The target was a bacterial DUF1738 domain-containing protein.

Target sequence: MSETRTDTYQRITDTIIRQLEAGTRPWMQPWNASRLGGSLPKPLRANGESYRGINILLLWIASATHGFRHDRFMTYRQAQELGGQVRKGETGTAIVKYGTITRSTDTNQSDEAGETGENERQIPYLKTYAVFNLSQIDGLPEALYAETVPLPAEQRIERADRFVANTGARIQHGGSRACYIPALDLIRMPPFATFENAEAYHSTVLHELSHWSGSSQRLDRLKSTDRRHQAYQFEELVAEITACFLSADLGITATVRPESASYLASWLAVMKEDSRAIFRAASKAQAAADYLHSLQDQKAAA

Starting binder sequence: MSDEDNSFDAVTQSILREQRQLKQQLLAKKAAGTITPEQMLILEVLLADDDGDGDGDDEAVVVILLLQ

A model of the two together, with the target as the first chain:
Amino acid sequence: MSETRTDTYQRITDTIIRQLEAGTRPWMQPWNASRLGGSLPKPLRANGESYRGINILLLWIASATHGFRHDRFMTYRQAQELGGQVRKGETGTAIVKYGTITRSTDTNQSDEAGETGENERQIPYLKTYAVFNLSQIDGLPEALYAETVPLPAEQRIERADRFVANTGARIQHGGSRACYIPALDLIRMPPFATFENAEAYHSTVLHELSHWSGSSQRLDRLKSTDRRHQAYQFEELVAEITACFLSADLGITATVRPESASYLASWLAVMKEDSRAIFRAASKAQAAADYLHSLQDQKAAA
Amino acid sequence: MSDEDNSFDAVTQSILREQRQLKQQLLAKKAAGTITPEQMLILEVLLADDDGDGDGDDEAVVVILLLQ
């Protein structure tokens, strides 16, 4: 007889809820804690590609918790394949994998009418696995341990300006609140001068740009404009995470916006009601970031 | 349960340990010829290569959720 158990979604979500209740945001903590003297970029796989979705959040939590100095993570096997060795006594960070396995179907009513030579279905799964930060591994190629020198702040701000401009989003400056207006397909931003600094401005515009990406003519994610509706509260979580993902990509230090501080209770309520909510929000944020990056470079146009 | 037992590290290490234990149990059942078809499906997931991503289709129903 199996023991009673809590699923992976619930166990991970509960740890994130506890961090939020303690005043820590997983999607901001590594960036705002200048543990490495600057912004902490997205975690990287062994091959140098960024992790995606919820794994970004999980690895940022681990980096903040352990003070990891490097962005790159790899499995035990990957470290060995590169000639490295995880040091004795080091523990890995658990992250998730979505995948499918192919199963032949034995019995299908009328399958022969619709399917020739393929009695297969895909069974989706979620499992965990362990990765180790470069700080935990000896003997990798020396180039992997080299620290990356960040671009000067002005160049990162210019990159953020180009990023926003290349989306083609309509932005009007004025008033005292930032928002995206779906009916007008318009972003409104307070004037530049009202922000404490350029990074605060860009953190805010990236949040609104996330909403812009969700319009029916783009990703079709926006389900409600009622601020009290859970769908609206979930969309605000998506936009917050998206802004943090993009800020990491652009080298911008994300800041806590006054409006974001007021949404914390709403985000907790969403996550307590649905153990998959943070996983979905991170997935939607990744899709929004992917879409916004797709507007940047049509090859030679970049 | 103490705050230390509910920390991010403690919870995630517990998940990994439980998964490893289940994998070892199912490999033993396979070797002994006592593995059921359902258990074989779970073992296939446990044997799948690592280094995946966490941004799967958020509308899909996950059929195999390894918490056992």

Every structure and outcome here came from a model's prediction, not from an experiment.

The first variant changed the binder's L to I at position 41, D to R at 55, D to E at 57 and L to I at 67. With these changes, predicted affinity slipped. Loop residue D55 had packed against target R52, S283 and Q286 and formed a salt bridge with R52. Arginine, perhaps repelled by the like charge, left that site. E57 gained a hydrogen bond to target N55, but the binder shifted and its D51 lost the salt bridge to target R45. We kept the starting design as the parent.

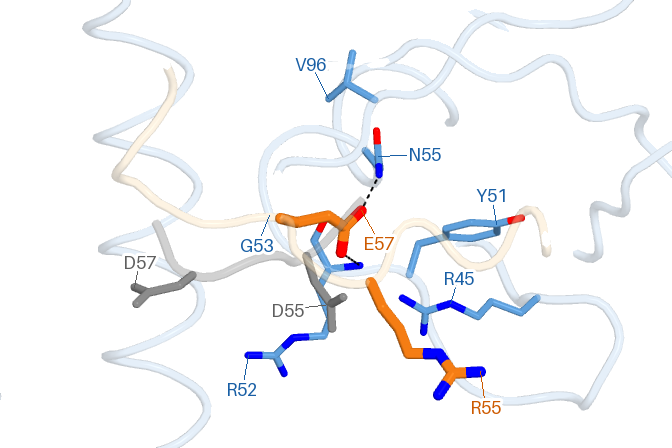
D to R at 55 and D to E at 57 near target R45, R52 and N55, with the old binder overlaid on the new pose (old side chains gray, new orange, target blue). Dashes in these pictures mark polar contacts in a single prediction; the description keeps to bonds found in a majority of the models.

Next came E to D at position 38, D to V at 55, D to E at 58 and I to Y at 64. With these in place, the binder was predicted to outperform the parent. D38, in the second helix, gained a salt bridge to target R103, and the longer E58 reached target K284. V55 kept aspartate's packing, suggesting that a charge was dispensable there. Y64 moved to target R5 and T6, while binder V63 took over backbone pairing with target L126. No single change could be credited, and all four went into the new parent.

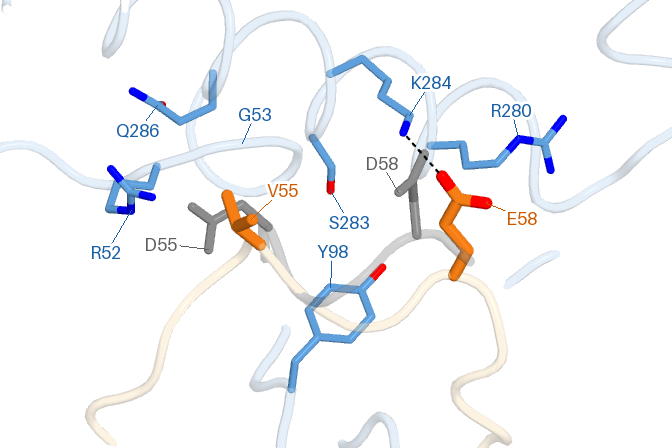
D to V at 55 and D to E at 58, with target R52, R280, S283, K284 and Q286.

We then tried F to W at position 8, Q to K at 19, V to A at 55 and V to I at 63. Predicted binding deteriorated sharply. In the first helix, F8 had rested on target L58, I61, A62 and T93, and Q19 had hydrogen-bonded to target T128. Tryptophan may have been too large and lysine a poor substitute, but the model found no reliable pose in which to check. The parent stayed.

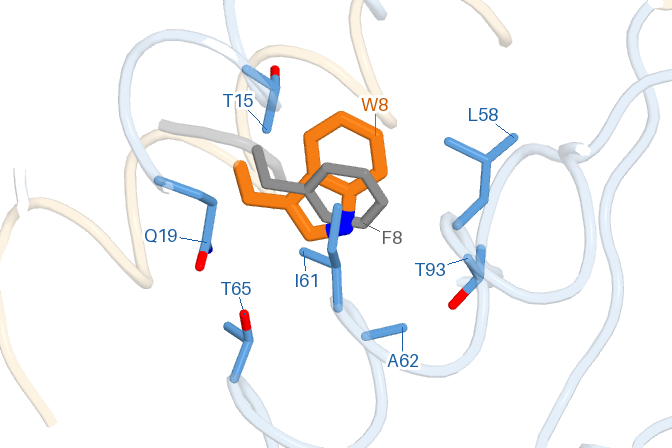
F to W at 8, with target L58, I61, A62 and T93.

The next variant carried V to Y at position 11, D to W at 53, A to I at 60 and V to Y at 62. Computed affinity fell steeply. Again the binder could not be placed with confidence. In the parent, D53 had a salt bridge to target R52, and A60 nestled against target Y98, P124 and Y125. Every change added bulk at a contact, so crowding was plausible. We kept none.

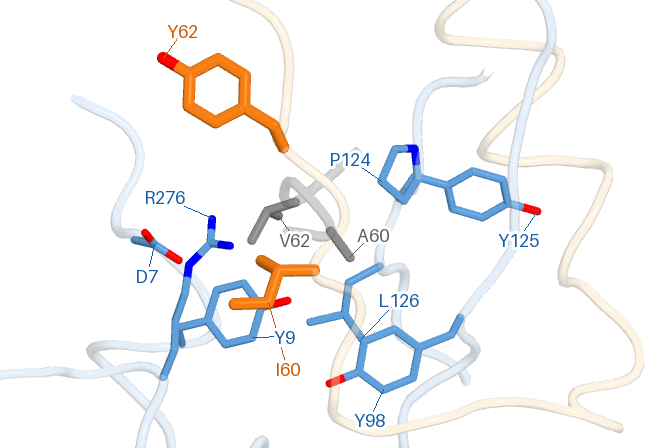
A to I at 60 and V to Y at 62, laid onto the parent's pose near target Y9, Y98 and P124.

With F to L at position 8, D to N at 51, G to F at 54 and L to M at 65, the binder was predicted to underperform the parent badly. No dependable pose emerged. Asparagine removed the charge that D51 had offered target R45, leucine shrank a hydrophobic contact, and phenylalanine probably restricted the glycine-rich loop. The parent remained.

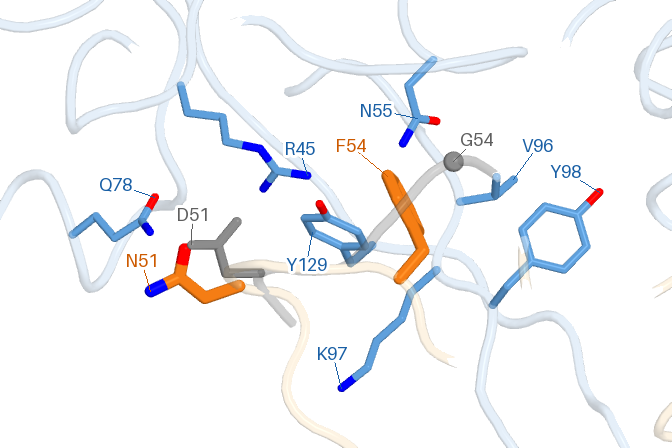
G to F at 54 and D to N at 51, laid onto the parent's pose near target R45, Q78 and Y98.

After Q to K at position 25, D to R at 38, D to V at 51 and L to G at 66, modelled binding deteriorated. R38 lost the salt bridge to target R103, and V51 lost both the bridge to target R45 and the hydrogen bond to Q78. Since positions 25 and 66 had made little or no contact, the missing acids were the likelier cause. We set this variant aside.

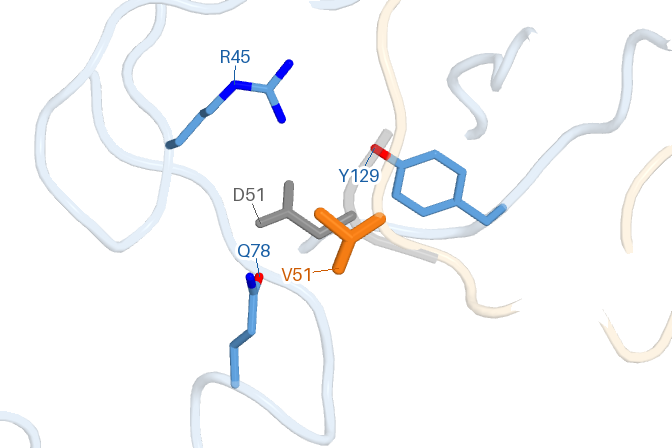
D to V at 51, with target R45, Q78 and Y129.

Then came N to L at position 6, T to L at 12, L to A at 41 and V to P at 62. Here predicted affinity climbed. L12 lay on target A94 as threonine had, but with a more hydrophobic side chain. P62 stayed against target T8 and Y9, perhaps stiffening the loop, and A41 still touched target I101. L6 largely let go of target R18, while binder D3 engaged R18 and R11. Together, these four changes made the new parent.

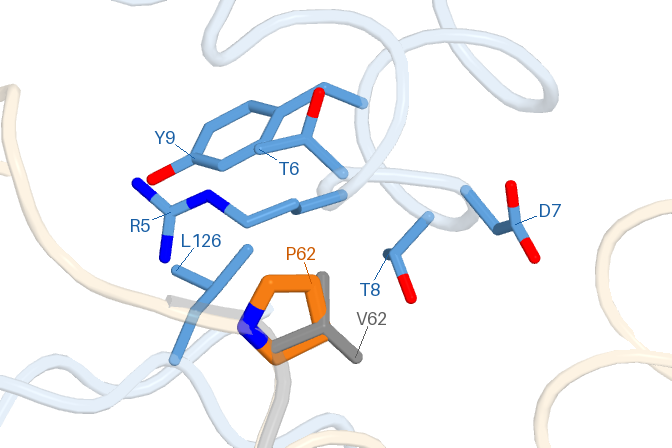
V to P at 62, with target D7, T8 and Y9.

With E to D at position 4, D to E at 38, L to A at 46 and A to V at 60, the binder fell far short of the parent in the prediction. D4 gained a salt bridge to target R18, but E38 lost the one to R103 despite keeping its charge. V60 left alanine's niche against target Y98, P124 and Y125, possibly too tight for a branched side chain. The pose shifted, and binder D53 lost its backbone pairing with target Y98. The parent stood.

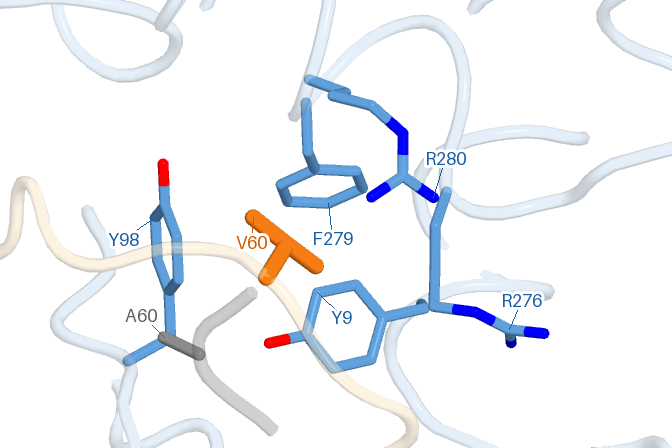
A to V at 60 near target Y9, Y98 and R276, with the old binder overlaid on the new pose.

We next made L to M at positions 16 and 46, D to L at 49 and A to D at 60. Expected binding deteriorated greatly. M16 kept most of leucine's packing but lost target Y129. L49 traded a salt bridge with target R77 for packing on K97, Y125 and K127. D60 left the niche to hydrogen-bond with target T100, and the binder shifted. The new contacts apparently did not repay the old, and we dropped the variant.

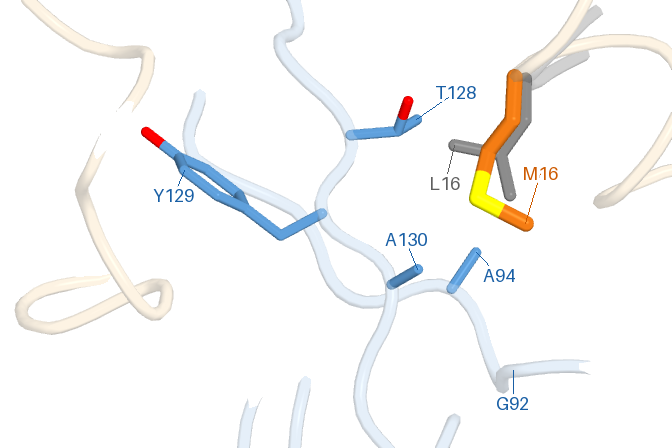
L to M at 16, with target A94, T128, Y129 and A130.

When we made L to M at position 12, G to N at 54, E to S at 59 and L to K at 66, predicted affinity dropped sharply. M12 reached further, to target I12 and L58, but N54 lost glycine's backbone pairing with target I54. In the shifted pose, binder D51 and D53 lost their salt bridges too, suggesting that the loop relied on glycine's flexibility. The parent was unchanged.

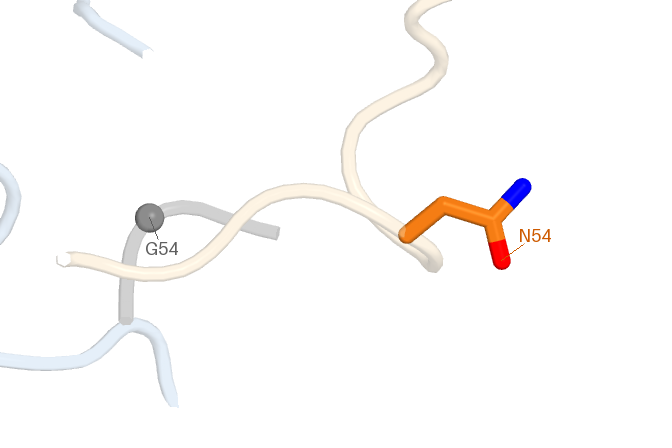
G to N at 54, with the old binder overlaid on the new pose and no target residue close enough to draw.

With S to T at position 7, A to I at 48, D to E at 57 and L to Q at 65, the binder was predicted to underperform the parent. I48 preserved the backbone hydrogen bond to target K127, but E57 lost aspartate's packing on target P124. Binder D3 also released target R11 and R18. These modest differences did not clearly explain the result, and we kept the parent.

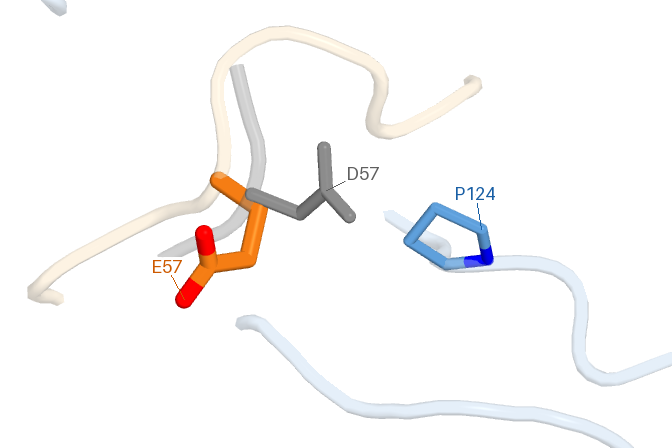
D to E at 57, with target P124.

Following I to H at position 15, D to N at 38, D to A at 53 and A to S at 60, computed binding deteriorated markedly. S60 kept alanine's contacts, so suspicion fell elsewhere. H15 lost target I12, though it hydrogen-bonded to T8. N38 could not form the salt bridge to target R103, and A53 lost both the bridge to target R52 and the backbone pairing with Y98. Nothing was carried forward.

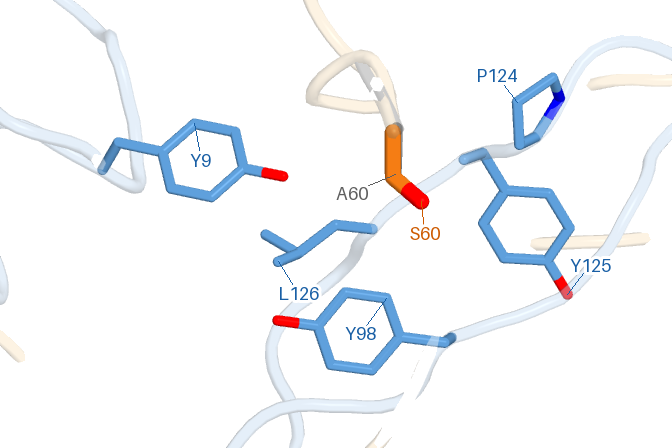
A to S at 60, with target Y9, Y98, P124 and Y125.

Another variant combined I to T at position 15, G to E at 52, D to W at 53 and G to V at 54. Its predicted affinity plunged. T15 hydrogen-bonded to target R11 but lost I12. W53 packed on target Y98 at the expense of aspartate's salt bridge and backbone pairing. E52 and V54 lost the glycines' backbone bonds to target Y129 and I54, perhaps because side chains hindered the loop's turns. The parent stayed.

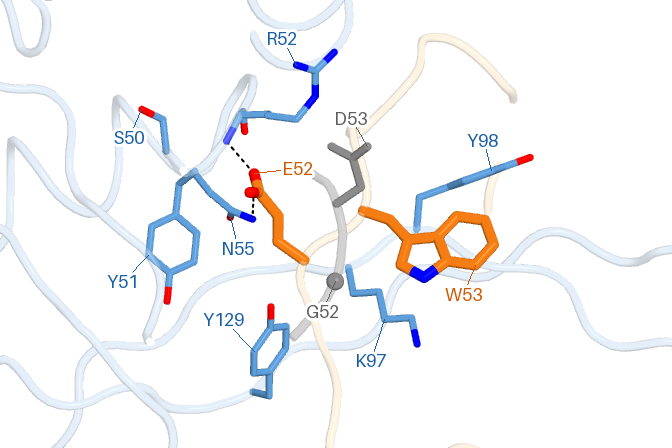
D to W at 53 and G to E at 52, with target R52, Y98 and Y129.

With L to M at positions 12 and 46, D to Y at 53 and P to E at 62, the binder was predicted to trail the parent by a wide margin. M12 added target T93, but Y53 lost its hold on target R52 and Y98. E62 left target T8 and Y9 for a salt bridge with R280, and the pose shifted. Like every variant lacking D53, this one was not kept.

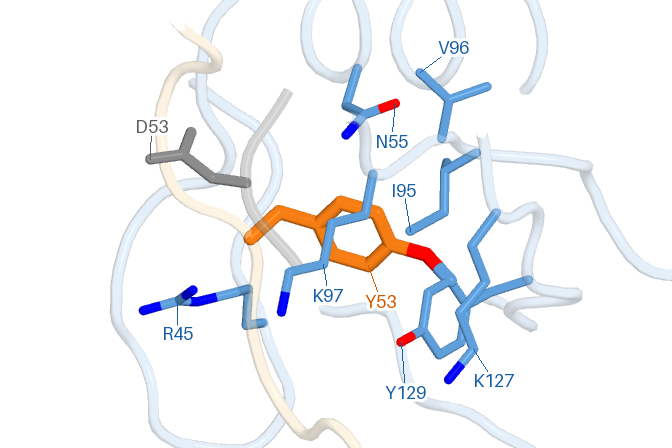
D to Y at 53, with target R45, N55 and Y129.

The best design overall was therefore the seventh variant, which also carried the second's changes. It was predicted to bind far better than the start, with a confidently modelled interface.

Final binder sequence: MSDEDLSFDAVLQSILREQRQLKQQLLAKKAAGTITPDQMAILEVLLADDDGDGVGDEEAVPVYLLLQ

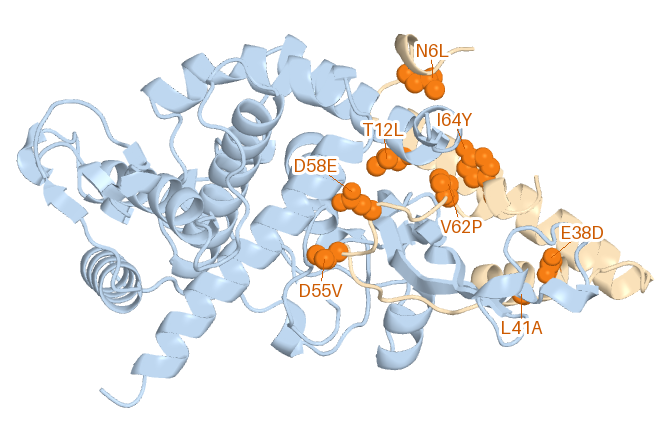
The final complex, with the target pale blue, the binder pale orange and side chains that differ from the start as orange spheres.

So what did this target want? Changes always came in groups, so the lessons for single positions were inferences. In the binder's first helix, the predictions favored hydrophobic F8, L12, I15 and L16 against a surface including target L58, A94 and T128, with Q19 hydrogen-bonding to T128. They favored aspartates at binder positions 38, 51 and 53, facing target R103, R45 and R52. In the long loop, they favored glycines at 52 and 54, compact V55, small A60 and P62, with the backbone at 61 and 63 pairing along target P124 and L126. The things to avoid were removing those acids, placing positive charges opposite the target's arginines, and adding bulk where the loop's backbone lay close to the target.